# Mutating a minibinder against UPF0125 protein I596_2553

A tryptophan sits in a loop at one end of this site, which continues across a few short strands to a loop carrying arginine, proline, leucine and lysine. The target is UPF0125 protein I596_2553 from Rhodanobacteraceae, and the binder is a helical protein of 84 residues. All structures and binding changes here are computed, not measured.

Target sequence: MAEPSIRVEIAYADAAHQFLAEHRFAAGTTLAQALEASEVDRICRITWRTLAVGVWSRQAAPDTVLADGDRIEIYRPLKADPKDARRRRAAKGKPPRQP

Starting binder: MEEEIKELLEELREAYKMGEKVLKNKEEYSADELEEIIEKFLMVLDRVKKSPDFRKSKELTRRYVQLRLQANVLQDLLEEKEEQ

Predicted structure:
């Protein structure tokens, strides 16, 4: 007898790795269980527990129960140095937001 | 509401195409040009995320995630160029 399953996409990218794949899990699978089963850490050489992880762009805890059609996203921080980058753009004479 | 979603989708699409062009032609973009492109990405991402319609459209959410992940790729490229 087929148990209910859910389809979950797992997405991560950096310059060396592009990890985007649909996986099937049993109903009741948590975010942590899905990410461990996907082996995303080994394949992409990351530690997802130290990164921002979301479901449909909303931050989610490792014990979040997944639903069919969910998409788990793993984000590395955007490392623009805000102080230096904003200073460089301002020094070029361009305010960031113009009507 | 449907017009707002279309506008946001077009903004995401335009930014994503810009990122694809950069990644296909990496040597043609300076660190300064990459910084400008990443800034545009962040502005689009912020606008989309703040929209009250954002999670009402799975297409918006999908394109948002695509662009957000591409921003990480472009940031890695920028760091690589700055080390040279």

Each candidate is made from the best design so far, called the baseline, and compared with it. Mutations are always in the binder.

## Candidate 1: N72F

Binder N72, on helix 3, rests against target R76 and hydrogen bonds to its backbone. Predicted affinity decreases with N72F, so the baseline stays. The model cannot place this variant reliably. Phenylalanine cannot replace the amide's hydrogen bond, and its ring may be too large here.

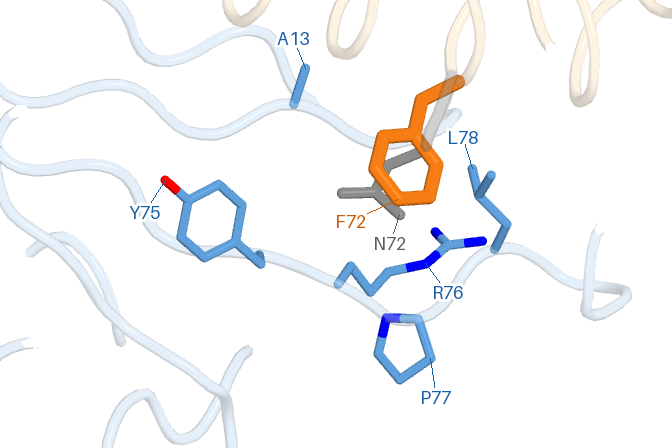
N72F near target A13, Y75, R76, P77 and L78, with the old side chain gray, the new one orange and target residues blue. The close-ups each come from a single predicted structure, whose polar contacts are dashed; the description keeps to bonds found in a majority of the models.

## Candidate 2: V65S

Binder V65, on helix 3, lies against target E73. The V65S variant's affinity is estimated to be higher than the baseline's, and it is carried forward. Serine stays against target E73 and adds hydrogen bonds to target R71 and Y75. A hydroxyl probably suits this polar strand surface better than valine's methyl groups.

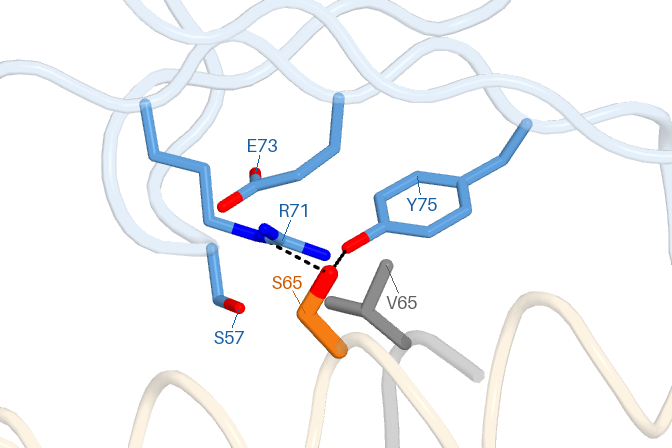
V65S with target S57, R71, E73 and Y75.

## Candidate 3: L42H + K58Q

Binder L42, on helix 2, contacts target L78 and A80, while binder K58, on helix 3, leans on target W56. For this pair, the prediction is lower affinity, and both are dropped. Histidine keeps leucine's partners, but glutamine makes no lasting contact. Either a polar ring on a hydrophobic patch or the lost tryptophan contact could be responsible.

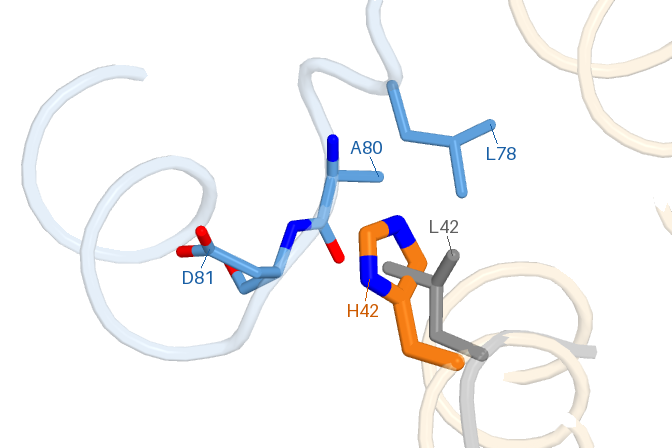
L42H with target L78, A80 and D81.

## Candidate 4: D32E + E35V + R55Y + Q75M

On binder helix 2, D32 and E35 form salt bridges with target K94 and K92. Binder loop residue R55 lies along target R58 and hydrogen bonds to the target S57 backbone, and Q75 on helix 3 touches target K79. This variant may well bind less tightly in the model, so the baseline stands.

Binder E32 now pairs with target R89, V35 meets target P82, and M75 meets target L78 and A80. Binder Y55 keeps arginine's contacts without the like-charge pairing. The lost salt bridge at position 35 may matter, but no single cause can be isolated.

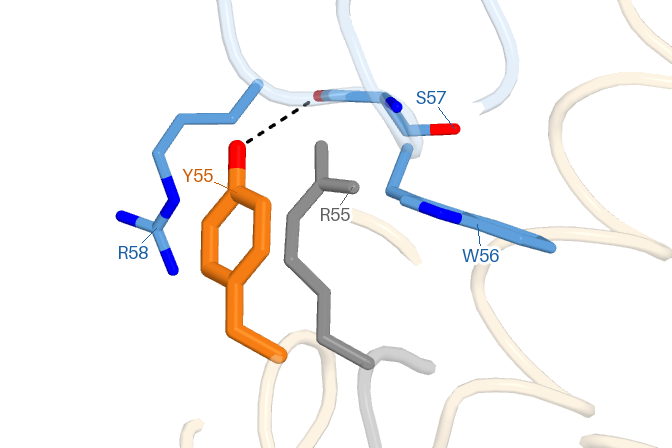
R55Y with target W56, S57 and R58.

## Candidate 5: E39Q + L69W + N72W + E82A

Binder E39, on helix 2, grazes target A85 and R97. On helix 3, L69 covers target A11, Y12 and Y75, N72 hydrogen bonds to the target R76 backbone, and E82 pairs with target K92. Predicted affinity decreases sharply, and the set is discarded. No dependable binding geometry emerges. Tryptophans one turn apart plausibly crowd the interface, which would fit N72F, though the other mutations may contribute.

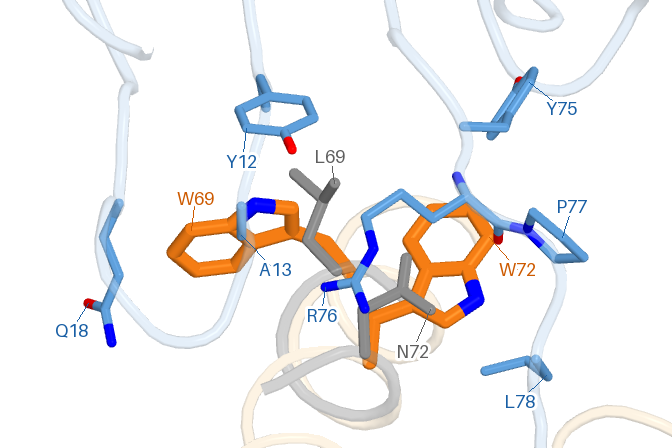
L69W + N72W with target Y12, A13, Q18, Y75, R76, P77 and L78.

## Candidate 6: F54L + Y64H + R68V + V73I

Binder F54, in the loop, and Y64, on helix 3, both touch target S57. Further along that helix, R68 lies over target Y75 and L78 and hydrogen bonds to the target R76 backbone, while V73 contacts target A13 and D14. Affinity is estimated to be far below the baseline's, and nothing is kept. The modelled placement is uncertain. R68V is a reasonable suspect, since valine has neither arginine's reach nor its hydrogen bond donors, but it is not tested alone.

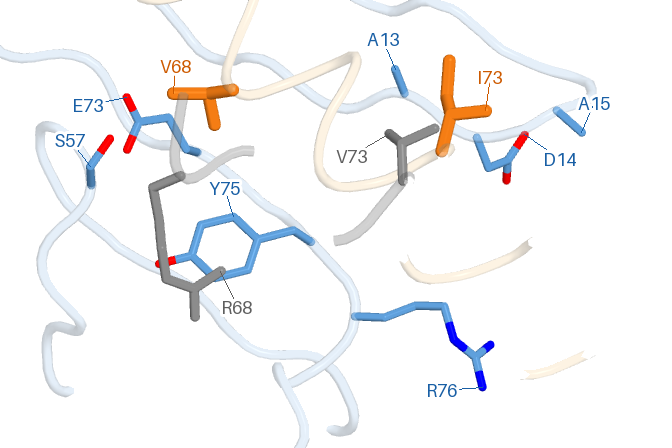
V73I + R68V with target A13, D14, A15, S57, E73, Y75 and R76.

## Candidate 7: Q75R

Binder Q75, on helix 3, sits against target K79. For Q75R, the computed affinity is much lower, so glutamine stays. The model settles on no convincing complex. A longer, positive side chain probably fits poorly beside a loop that already carries target R76 and K79.

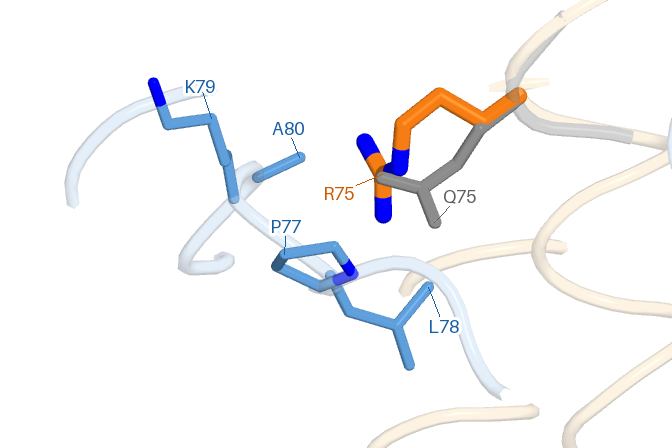
Q75R with target P77, L78, K79 and A80.

## Candidate 8: E36N

Binder E36, on helix 2, touches R97 in the target's tail. The E36N variant may well bind as tightly as the baseline, by prediction, and is not adopted. Asparagine loses the contact, suggesting that it contributes little.

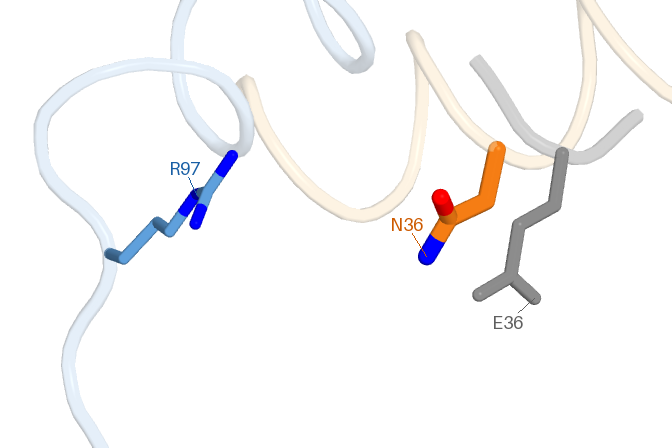
E36N with target R97.

## Candidate 9: E39D

Binder E39, on helix 2, only brushes target A85 and R97. Predicted affinity is roughly maintained with E39D, and the baseline is unchanged. Aspartate still skims target A85, while binder D32 loses its salt bridge to target K94. Again, contacts with the tail appear to count for little.

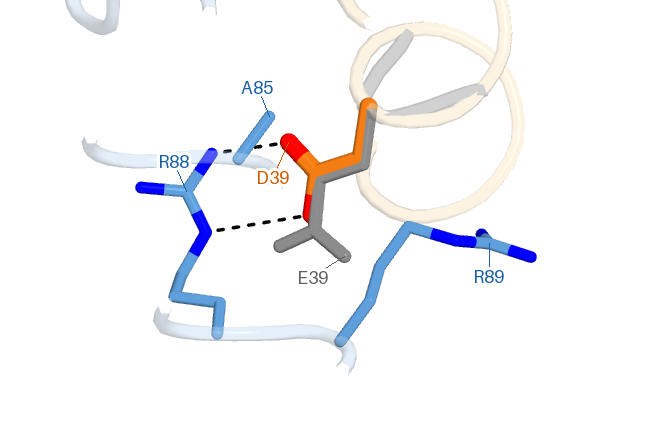
E39D with target A85, R88 and R89, the old binder overlaid on the new pose.

## Candidate 10: T61I

Binder T61, on helix 3, rests on target W56. The T61I variant's affinity is estimated to be higher, making it the new baseline. Isoleucine keeps the same partner, and its larger, nonpolar side chain probably covers the indole ring better. The gain comes even though binder F54 leaves target S57 and binder N72 loses a backbone hydrogen bond to target R76.

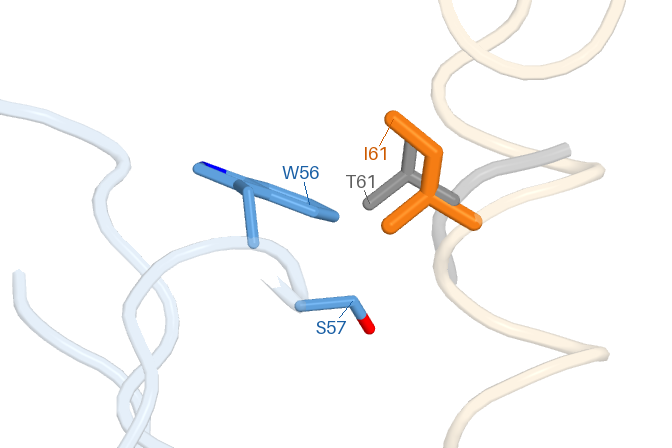
T61I with target W56 and S57.

## Candidate 11: L45Y

Binder L45, on helix 2, has no consistent contact with the target. The prediction for L45Y is much lower affinity, and leucine is retained. Tyrosine reaches target L78, as does binder L42, but binder A71 loses touch with it. The ring may disturb how the two helices fit around that leucine, so an added contact need not help.

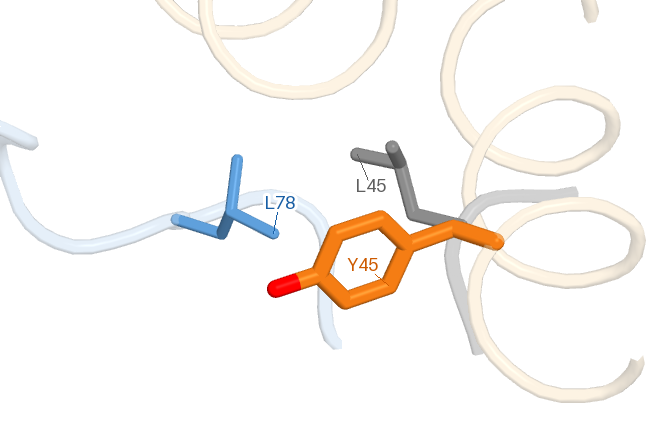
L45Y with target L78.

## Candidate 12: Q75R + E80K

On helix 3 of this baseline, Q75 lightly touches target K79 and A80, and E80 brushes target A15. The model suggests this variant may well bind far less tightly, and it is set aside. Neither new side chain holds a target contact. Both add positive charge near a basic stretch of the target, and the earlier Q75R result suggests that arginine could account for the drop by itself.

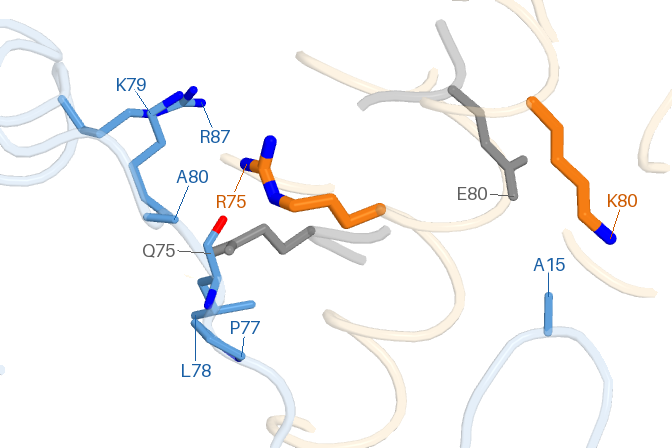
Q75R + E80K with target A15, P77, L78, K79, A80 and R87.

## Candidate 13: I5V + E33D + K50S + R55W

Binder I5, on helix 1, and E33 and K50, on helix 2, make no regular target contact. Loop residue R55 hydrogen bonds to the backbone of target W56 and S57 and lies beside target R58. Predicted affinity decreases steeply, leaving the baseline in place.

Tryptophan touches target S57 and R58 but loses those hydrogen bonds, and binder S65 loses its bond to target Y75. The other new residues stay off the target. Position 55 is the likeliest cause, although effects on the binder's fold cannot be excluded.

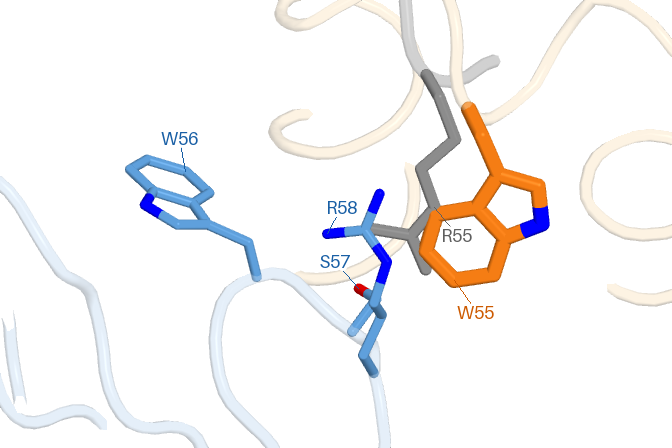
R55W with target W56, S57 and R58.

## Candidate 14: E33D + D53K + V73A + D76S

Binder E33, on helix 2, and D53, in the loop, do not engage the target. On helix 3, V73 touches target A13 and D14. Binder D76 hydrogen bonds to the target A15 backbone and pairs with target R76, but also sits near the negative target D14. Affinity is estimated to be higher than the baseline's, and all four mutations are carried forward.

Binder D33 and K53 remain out of contact, and A73 touches only target D14. Binder S76 gives up the salt bridge but keeps the hydrogen bond, nestling against target D14, A15 and R76. Binder N72 gains a hydrogen bond to the target A13 backbone, and S65 gains one to target E73. Less bulk and less charge repulsion may let the helix seat better, though the credit belongs to the set.

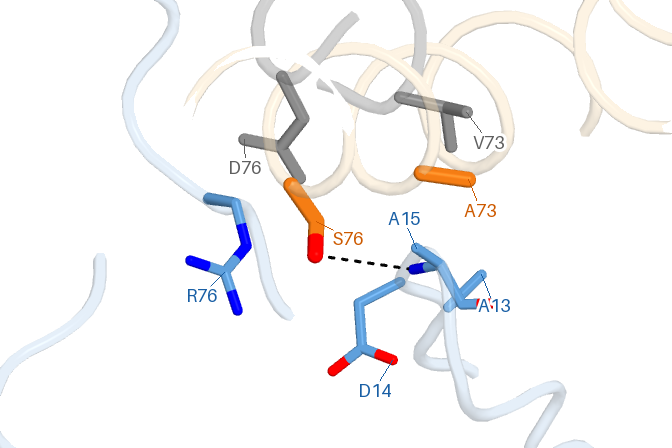
D76S + V73A with target A13, D14, A15 and R76.

## Candidate 15: F41H + Y64R

Binder F41, on helix 2, makes no stable target contact, and Y64, on helix 3, leans on target S57. For this pair, the computed affinity is higher, and it becomes the baseline. Histidine stays off the target, while arginine hydrogen bonds to target S57. Salt bridges appear from binder E35 to target K79 and from binder R62 to target E9, as binder E39 loses one to target R89. The new hydrogen bond is a plausible reason, but F41H could act indirectly.

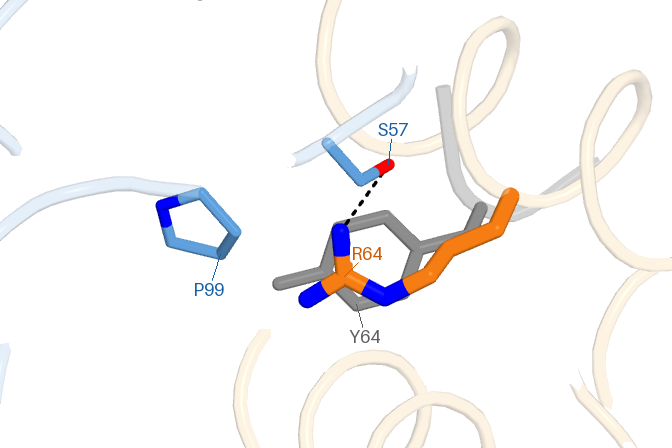
Y64R with target S57 and P99.

## Candidate 16: E35N + L42W + R64F + L77F

On binder helix 2, E35 pairs with target K79, and L42 contacts target L78, A80 and D81. On helix 3, R64 hydrogen bonds to target S57, and L77 grazes target A15. This variant may well bind far more weakly, according to the model, and it is not kept.

Binder N35 loses the salt bridge, F64 touches target S57 without hydrogen bonding, and F77 still only grazes target A15. Binder W42 meets target L78 and P82, while binder I38 and E39 come away from target A80. Lost polar contacts and a displaced target loop could both contribute.

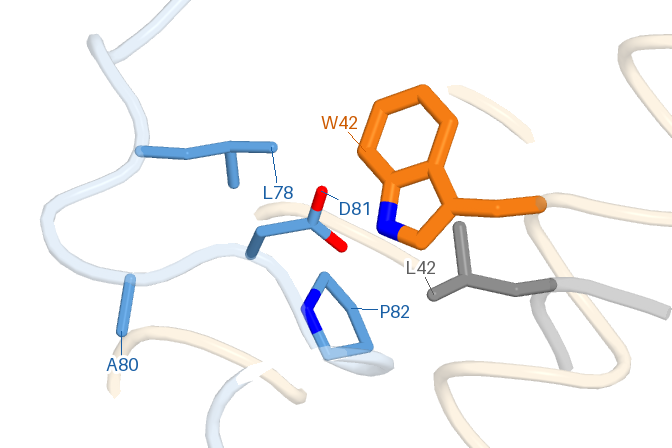
L42W with target L78, A80, D81 and P82.

## What the predictions favor

The best design is candidate 15, which carries E33D + F41H + D53K + T61I + Y64R + V65S + V73A + D76S. It is predicted to bind far better than the starting binder, with a confidently modelled interface.

Final binder: MEEEIKELLEELREAYKMGEKVLKNKEEYSADDLEEIIEKHLMVLDRVKKSPKFRKSKELIRRRSQLRLQANALQSLLEEKEEQ

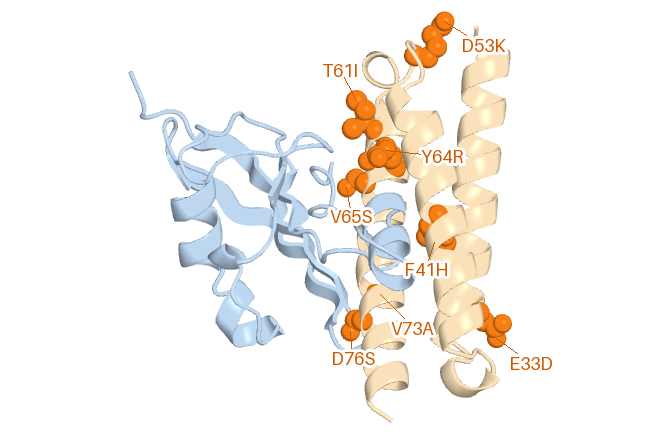
The final complex, with the target pale blue, the binder pale orange and side chains that differ from the start as orange spheres.

Binder helix 3 carries most of the interface. Single mutations support a hydrophobic isoleucine at position 61 against target W56, and a small hydroxyl at 65 beside target R71 and E73. Grouped mutations favor arginine at 64 for target S57, and small, uncharged residues at 73 and 76 near target D14.

The favored designs keep binder R55, R68 and N72 for hydrogen bonds to the target backbone, L69 over target A11 and Y12, and neutral Q75 along the target K79 loop. From helix 2, binder I38 and L42 supply aliphatic contacts to target L78 and A80, and E35 pairs with target K79.

The predictions argue against aromatic rings at binder positions 45 and 72 and arginine at 75. Rings at 42, 55 and 69 are also suspect, though they appear only in combinations. Small changes facing the target's basic tail seem to offer little.